Editing a minibinder against a Flavobacteriales GIN domain protein

The target was a putative auto-transporter adhesin head GIN domain-containing protein from Flavobacteriales.

Target sequence: MKKYALYFLLLLLLGSCGISEDCFKGNGNQVTQSFPISGFTKIKVYNGIGLVVKEGPNYEVNVTTSDNILDKIDIGLTGENGEMLVVKDNSTCNIARDYGQTTVYITIPDGTISTFPLIQELELHSKTEQKIQSEGILHSPIVRLFSLGDDGDEAGTSDFYIHIDNNQFVVESNTVSNFYINGHCNEMLLNFYFGNGRFYGDELLAENIKLFHRGSNDMMVFPIQKIEGTIYATGNVILKNVPPIVNVEEVYTGRIIY

Starting binder: DDDDDDLEEVFEVLEKNAEKFADLFFDVPVDEAFKAFLGYVKKNKDDSDYEKLFDDFAKEAKKYKKKGNIQDFVDKYKN

Predicted starting complex, target first:
């Protein structure tokens, strides 16, 4: 046992050279660490961090990354009631590492045990270029996806791959993020405040859709009962099904495409 | 025309405050809330300070939200 401790100590000493050491770290070995974090209903991930969310009986929070940078991954709860899990990579830069090396795997409660009820409003916030995805179907009655940049805050550029079967699904975006969404919802709110991202919901059966579309690129949707709202810019809304009620104002050049 | 000018200024404010706007009007379609803010701007033309207009609009909206009647606030201004 002492010889392994000595080898480990020697390895630590060899790794202490150089300014901006994080910039030149290679990929190392992939490791996974569990974190005993629970109680959140909102998740925010920053640059270099991908997100996989699934449902299960208990909270689980696992980070898979390089053993070289694991100690630079900052993960914790924020908000007045600890409602938001935040994951950041505090490494200073990356010249030598492969893109997308860090993923956080999160299990959220599915409501099968009373101690951890189903999250009523799940929020997924991207401040990253890495994928945001579900594993399996999300059933939280409200699911909101955020890809926003404001003054004084970072903007995400993630693509989102989410499967839902729920009551309300909401997208809040002003970036370049694309959204690939499948399943069913009773109500969908698509709010593209700005940007050139796209929405691919051709396999998302949405009973009612409400639009605020000021994006420059297209939304592809499958409304069942109604689509309503306003297209303000150049982005179109392509209907994969024509519902009985279409009540969409077209302010500029963007159109409903039948 | 005056409506077109107000629209662009309101969009600029919305771009800077998108998270705050989305959070405040969670229970309302954003298009309705946006039209309410545009209506608020038209009723309160204190030229050149659309950021202050948004701040005042948001403060009033929060009062309605605490009472559980944010839709009444939206209806007040979206005409």
């Amino acid at each position: 046992m002492k010889k392994y401790a000595l080898y480990f100590l020697l390895l630590l000493l060899l790794g202490s050279c150089g300014i901006s050491e994080d910039c030149f770290k290679g990929n190392g070995n992939q490791v996974t660490q569990s974190f005993p974090i629970s109680g959140f209903t909102k998740i925010k991930v920053y640059n270099g961090i991908g997100l996989v969310v699934k449902e299960g009986p208990n909270y689980e929070v696992n980070v898979t990354t390089s053993d070289n940078i694991l100690d630079k991954i900052d993960i914790g709860l924020t908000g007045e009631n600890g409602e938001m899990l935040v994951v950041k990579d505090n490494s200073t830069c990356n010249i030598a590492r492969d893109y997308g090396q860090t993923t956080v795997y999160i299990t959220i409660p599915d409501g099968t045990i009373s101690t951890f009820p189903l999250i009523q409003e799940l929020e997924l916030h991207s401040k990253t270029e890495q994928k945001i995805q579900s594993e399996g179907i999300l059933h939280s009655p409200i699911v909101r996806l955020f890809s926003l940049g404001d003054d004084g805050d970072e903007a995400g550029t993630s693509d989102f791959y989410i499967h839902i079967d729920n009551n309300q699904f909401v997208v809040e975006s002003n970036t370049v993020s694309n959204f690939y969404i499948n399943g069913h919802c009773n109500e969908m709110l698509l709010n593209f405040y700005f940007g050139n991202g796209r929405f691919y919901g051709d396999e998302l059966l949405a009973e009612n859709i409400k639009l605020f579309h000021r994006g420059s690129n297209d939304m592809m949707v499958f409304p069942i009962q109604k689509i309503e709202g306003t297209i303000y810019a150049t982005g179109n809304v392509i209907l994969k099904n024509v519902p009985p009620i279409v009540n969409v104002e077209e302010v500029y050049t963007g159109r409903i495409i039948y | 025309d005056d409506d077109d000018d107000d629209l662009e200024e309101v969009f600029e404010v919305l771009e800077k405050n998108a998270e705050k706007f989305a959070d405040l009007f969670f229970d309302v379609p954003v298009d309705e809330a946006f039209k309410a803010f545009l209506g608020y701007v038209k009723k309160n033309k204190d030229d050149s300070d659309y950021e202050k207009l948004f701040d005042d609009f948001a403060k009033e909206a929060k009062k309605y939200k605490k009472k559980g009647n944010i839709q009444d606030f939206v209806d007040k201004y979206k005409n």

All structures and binding outcomes here were predicted by computation, and none was measured.

The first mutant combined p.Glu15Tyr, p.Val30Ala, p.Asp31Trp and p.Lys35Trp, and the predicted result was a large setback. In the parent (the best design so far), binder Glu15 and Lys35 had formed salt bridges with target Arg214 and Glu249. Binder Asp31 had hydrogen-bonded to target Thr230 and Tyr232, and Val30 had rested on target Asn191, Tyr193 and Phe212. Trading three charges for bulky rings probably cost those pairings, but the mutant could not be placed reliably and no single edit could be blamed.

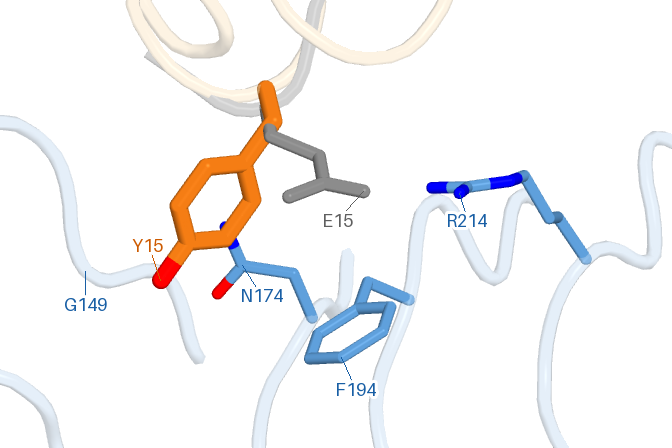
The p.Glu15Tyr edit overlaid on the parent's pose near target Asn174, Phe194 and Arg214, with the old side chain gray, the new one orange and target residues blue. Throughout, dashed lines are the polar contacts of just the one model drawn; the text counts only contacts that most of the models share.

With p.Phe25Lys, the predicted affinity rose. Binder Phe25, in the first helix, had made no stable contact, whereas the lysine formed salt bridges with target Glu121 and Glu123. These apparently outweighed the nearness of target Lys42 and the loss of binder Phe26's packing against target Arg144. This mutant became the parent.

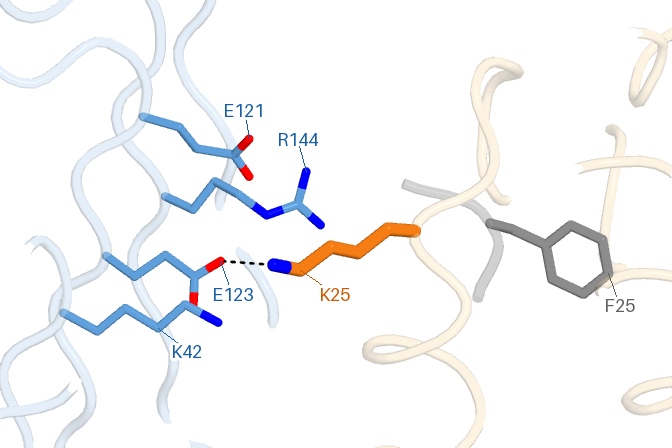
The p.Phe25Lys edit with target Lys42, Glu121, Glu123 and Arg144.

For the p.Phe26Arg mutant, the modelled affinity declined. In the binder loop after the first helix, arginine replaced a now idle phenylalanine and reached target Glu121 and Glu123, though close to the positive Lys42 and Arg144. Binder Lys25 gained a bridge to target Glu172, but binder Leu14 lost its packing on target Tyr193 and Phe212. The new pairs may not have repaid those costs, and the parent stayed.

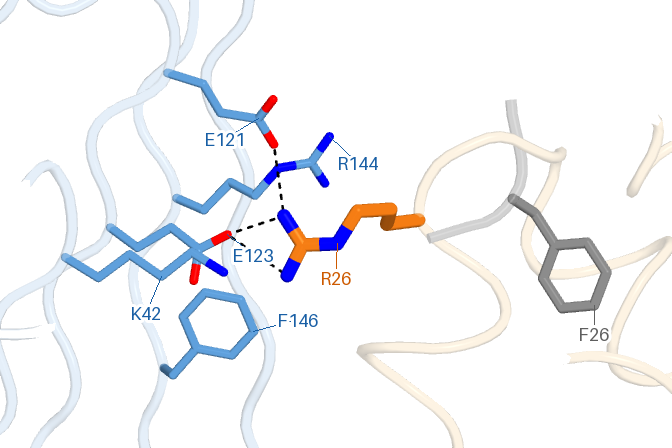
The p.Phe26Arg edit with target Lys42, Glu121, Glu123, Arg144 and Phe146.

The prediction for p.Ala22Pro was a setback. Proline touched target Glu172 just as alanine had, but binder Ala18 and Glu19 lost their backbone hydrogen bonds with target Asp150, and binder Lys16 left target Asp151. Proline has no amide hydrogen to give to a helix, so it plausibly distorted the preceding turn.

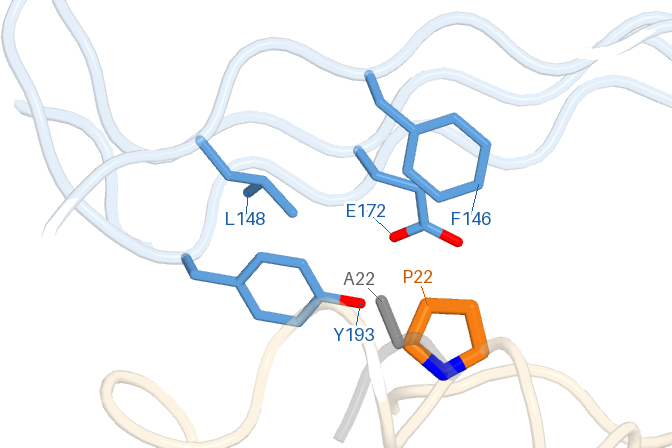
The p.Ala22Pro edit with target Phe146, Leu148, Glu172 and Tyr193.

With p.Leu14Ile, p.Glu15Asp and p.Pro29Asn together, the expected affinity fell. In the binder's first helix, Ile14 kept target Tyr193 but lost Phe212, while the shorter Asp15 stayed against target Phe194 and added a hydrogen bond to Asn174. In the binder's loop, Asn29 lay on target Lys210 as proline had. Binder Phe11 picked up target Phe212, and binder Ala18 exchanged target Tyr193 for Leu148. These mixed changes offered no clear explanation, and the parent was retained.

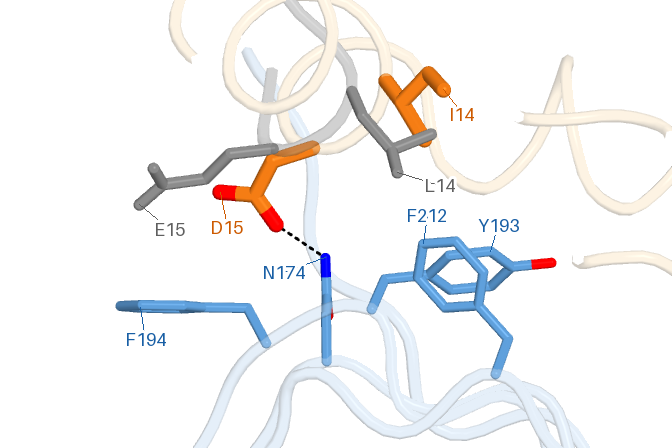
The p.Glu15Asp and p.Leu14Ile edits with target Asn174, Tyr193, Phe194 and Phe212.

For the mutant joining p.Leu14Ile, p.Glu15Asp, p.Phe26Arg and p.Pro29Asn, the computed affinity improved. Binder Arg26 bridged target Glu121 and Glu123 and now also packed against Arg144, while binder Lys25 gave up target Glu121 for Glu172. Binder Asp15 added a backbone hydrogen bond with target Asn174, and binder Lys16 bonded main chain to main chain with target Asp151. Binder Ile14 held target Tyr193, and Asn29 only grazed target Lys210.

Two sets of edits that had each lost separately thus won together, perhaps because small adjustments let the helix and the arginine settle at once. All four were carried forward.

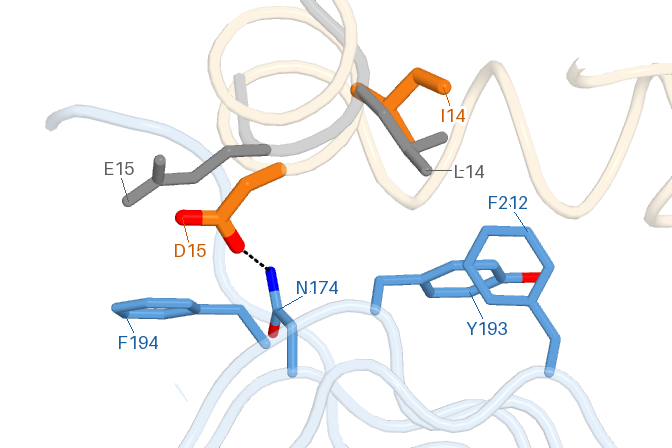
The p.Glu15Asp and p.Leu14Ile edits in the four-edit mutant, with target Asn174, Tyr193, Phe194 and Phe212.

The p.Asp1Ser edit was predicted to be a neutral change. Neither side chain at the binder's N-terminus made lasting contact with the target, so the charge there seemed unimportant. The parent stayed.

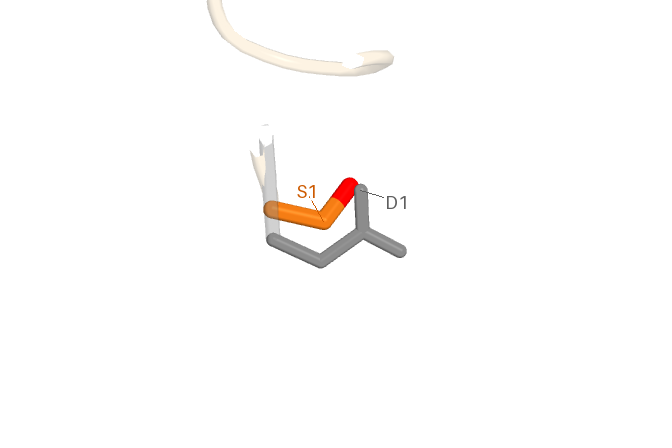
The p.Asp1Ser edit, with no target residue near enough to draw.

With p.Arg26Glu, the predicted affinity fell sharply. The reversal removed the salt bridges to target Glu121 and Glu123 and the packing on Arg144, leaving a binder carboxylate facing target Glu121. Attraction had presumably become repulsion, and a bridge gained between binder Lys35 and target Glu249 did not rescue the mutant.

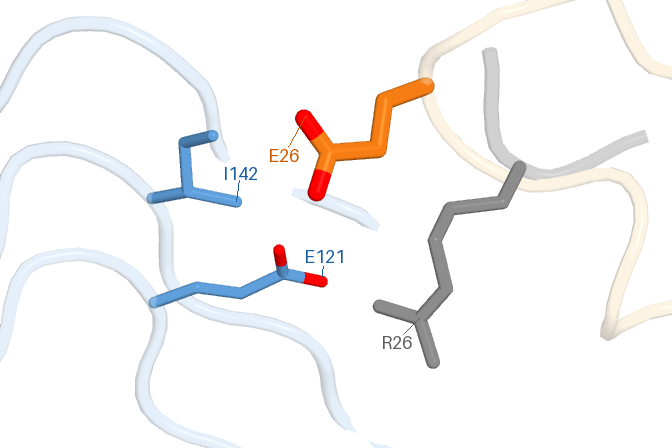
The p.Arg26Glu edit, with the old binder overlaid on the new pose, near target Glu121 and Ile142.

For the mutant carrying p.Val30Ala, p.Phe37Leu and p.Ser48Ala, the modelled affinity improved. In the binder's second helix, Val30 had lain against target Asn191 and Phe212, whereas the smaller alanine met Tyr193. Binder positions 37 and 48 had no stable target contact before or after. Binder Asp15 gained a salt bridge to target Arg214, Arg26 a backbone hydrogen bond with target Arg144, and Asp31 packing on target Phe212. In exchange, binder Phe11 left target Phe212, Ile14 left target Tyr193, and Asp15 lost its backbone bond with target Asn174.

Less bulk may have let the helices reseat, although the three edits could not be credited separately. This became the parent.

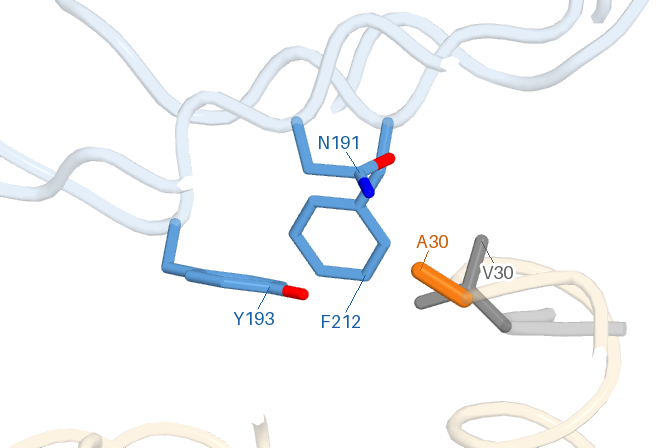
The p.Val30Ala edit with target Asn191, Tyr193 and Phe212.

The combination of p.Phe11Lys, p.Asp15Gln, p.Lys16Leu and p.Glu19Tyr was a large predicted setback. These first-helix positions had supplied much of the grip: binder Phe11 lay against target Arg214 and Tyr232, Asp15 paired with target Arg214, Lys16 bonded to the backbone of target Asp151, and Glu19 paired with target Lys127. No trustworthy pose emerged. Removing both acids and putting a lysine where Phe11 had touched an arginine were likely contributors.

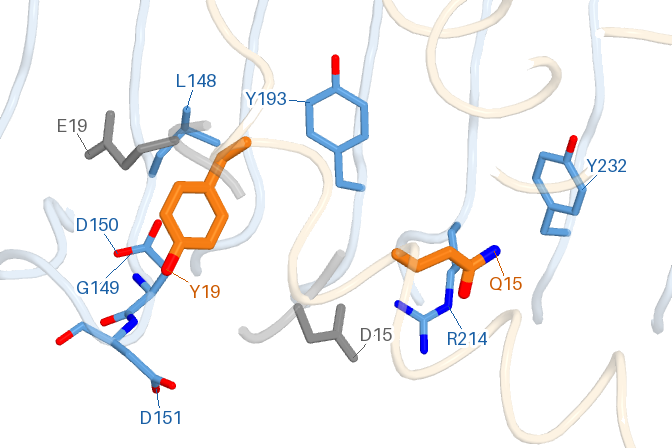
The p.Glu19Tyr and p.Asp15Gln edits overlaid on the parent's pose near target Leu148, Asp150, Asp151, Tyr193 and Arg214.

With p.Asp15Phe, p.Arg26Phe and p.Ala30Ile, the expected affinity dropped steeply. Binder Phe15 packed on target Asp151 and Phe194 in place of the Arg214 salt bridge, Phe26 held nothing, and Ile30 exchanged target Tyr193 for Asn191 and Phe212. Binder Lys25 also lost target Glu172. The added hydrophobic packing seemed a poor substitute for so many charge pairs.

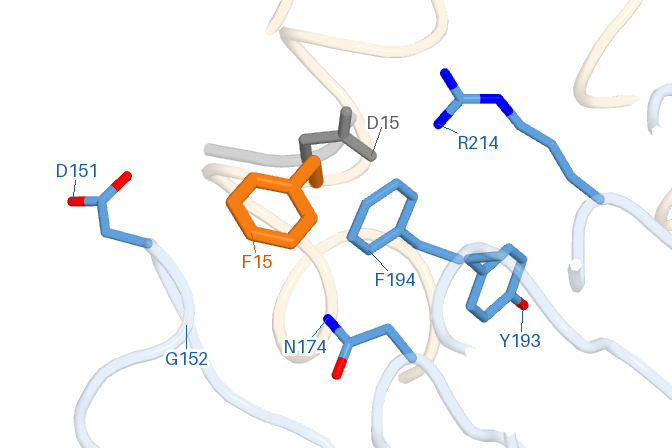
The p.Asp15Phe edit with target Asp151, Asn174, Tyr193, Phe194 and Arg214.

For the mutant with p.Phe11Thr, p.Glu19Tyr, p.Arg26Tyr and p.Asn29Trp, the computed affinity declined greatly. Its placement was too uncertain to read contacts from. The edits removed the binder ring that had covered target Arg214 and Tyr232 and the charges that had paired with target Lys127, Glu121 and Glu123. They also put a large indole where Asn29 had only brushed target Lys210. Any of these could have mattered.

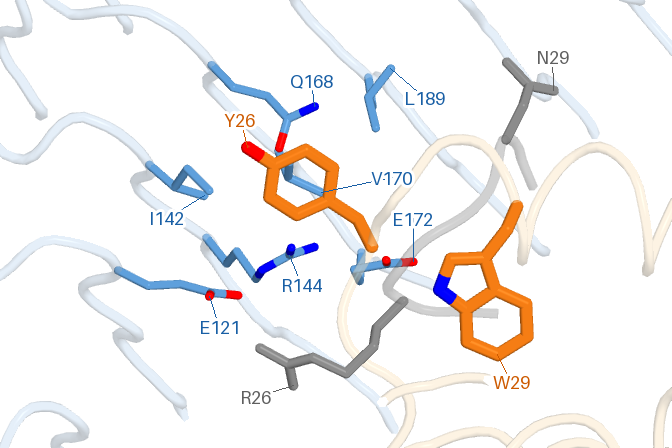
The p.Arg26Tyr and p.Asn29Trp edits overlaid on the parent's pose near target Glu121, Arg144, Val170, Glu172 and Leu189.

The prediction for p.Leu7Arg, p.Lys25Tyr and p.Phe34Arg was a major setback. Binder Leu7 had made no stable target contact, but Lys25 had paired with target Glu172, and Phe34 had rested on target Phe212 and Tyr232. Tyrosine cannot form that salt bridge, and arginine probably suited the aromatic patch poorly, though without a dependable pose this remained inference.

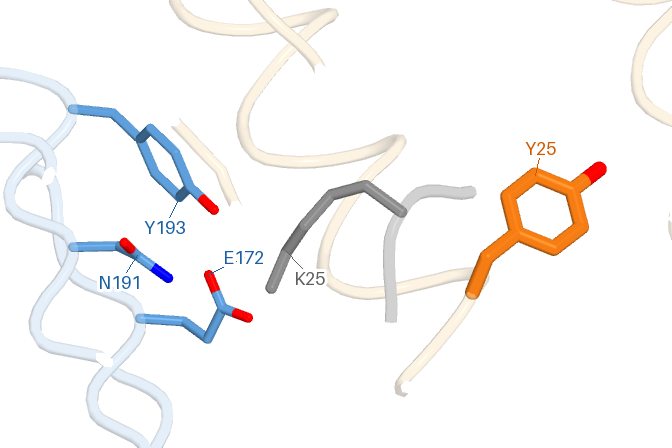
The p.Lys25Tyr edit overlaid on the parent's pose near target Glu172, Asn191 and Tyr193.

With p.Asp4Glu, p.Asp23Glu, p.Asn44Lys and p.Lys52Glu, the predicted affinity stayed about where it was. These binder positions, spread over three helices, did not engage the target before or after, which probably explained why even a charge reversal was tolerated. The parent was kept.

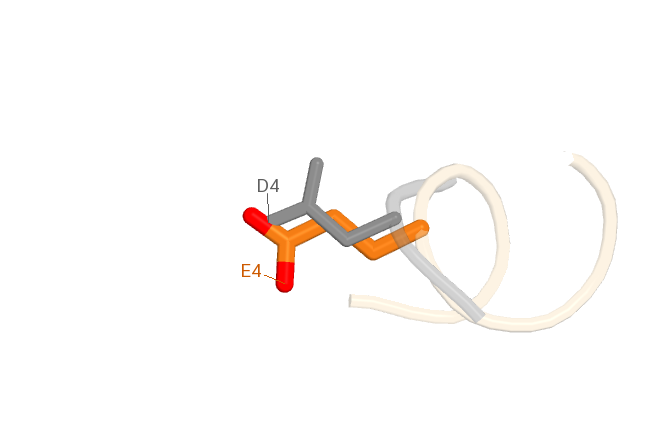
The p.Asp4Glu edit, with no target residue close enough to show.

For the p.Leu7Val, p.Glu32Asp and p.Asp47Glu mutant, the modelled affinity held roughly steady. None of these conservative edits lay at a stable contact. Binder Ala30 moved from target Tyr193 to Phe212, Asp31 lost its packing on target Phe212 and Tyr232, and binder Glu51 came near target Asp151, all with little apparent net effect. The parent again stayed.

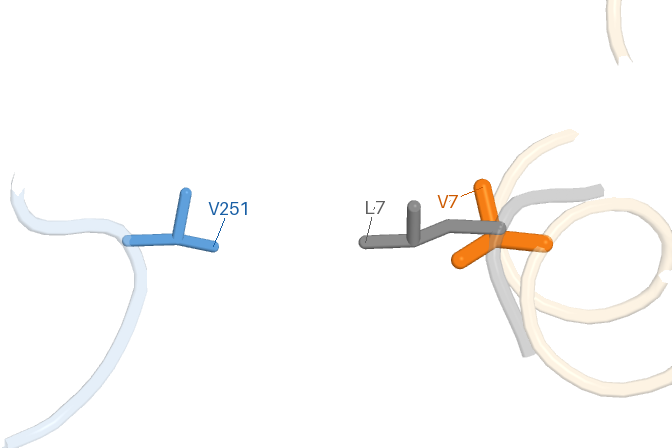
The p.Leu7Val edit with target Val251.

The mutant with p.Leu7Ile, p.Asp15Tyr, p.Glu19Leu and p.Phe34Trp was a large predicted setback. Binder Tyr15 lay against target Asn174 and Phe194, and Leu19 against target Phe146 and Leu148, but their predecessors' salt bridges to target Arg214 and Lys127 were gone. Binder Trp34 kept the same aromatic partners, and Ile7 stayed out of contact. The pose shifted, and binder Lys16 and Arg26 lost their backbone hydrogen bonds, suggesting that the two acids had helped hold the helix in register.

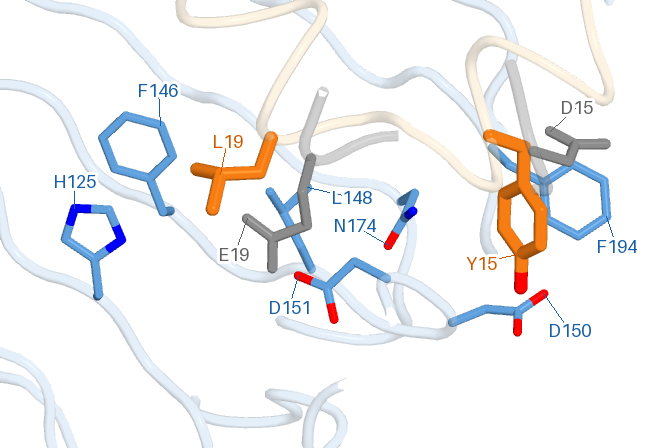
The p.Glu19Leu and p.Asp15Tyr edits with target Phe146, Leu148, Asp150, Asn174 and Phe194.

The best design carried p.Leu14Ile, p.Glu15Asp, p.Phe25Lys, p.Phe26Arg, p.Pro29Asn, p.Val30Ala, p.Phe37Leu and p.Ser48Ala. It was predicted to bind far better than the starting binder, with a confidently modelled interface.

Final binder: DDDDDDLEEVFEVIDKNAEKFADLKRDVNADEAFKALLGYVKKNKDDADYEKLFDDFAKEAKKYKKKGNIQDFVDKYKN

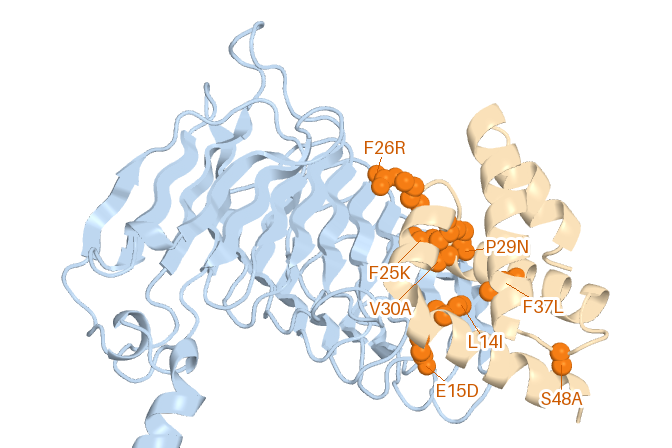
The final complex, with the target pale blue, the binder pale orange and the side chains that differ from the start as orange spheres.

The predictions favored an aromatic patch held among matched charges. Binder Phe11 and Phe34 covered target Tyr232 and its neighbors Arg214 and Phe212, while binder Phe21 and a small Ala30 met target Tyr193. Acids at binder positions 15 and 19 paired with target Arg214 and Lys127. Binder Asp31 hydrogen-bonded to target Thr230 and Tyr232, and Lys35 reached target Thr230 and Glu249. Most of these preferences rested on combined edits or on contacts alone.

Single edits gave the clearest support for positive charge toward target Glu121, Glu123 and Glu172: lysine at binder position 25, and arginine at 26, though the latter helped only alongside the edits at 14, 15 and 29. The predictions disfavored an acid at 26, proline at 22, and mutants that traded paired charges for hydrophobic bulk. Edits confined to positions outside the interface made little difference.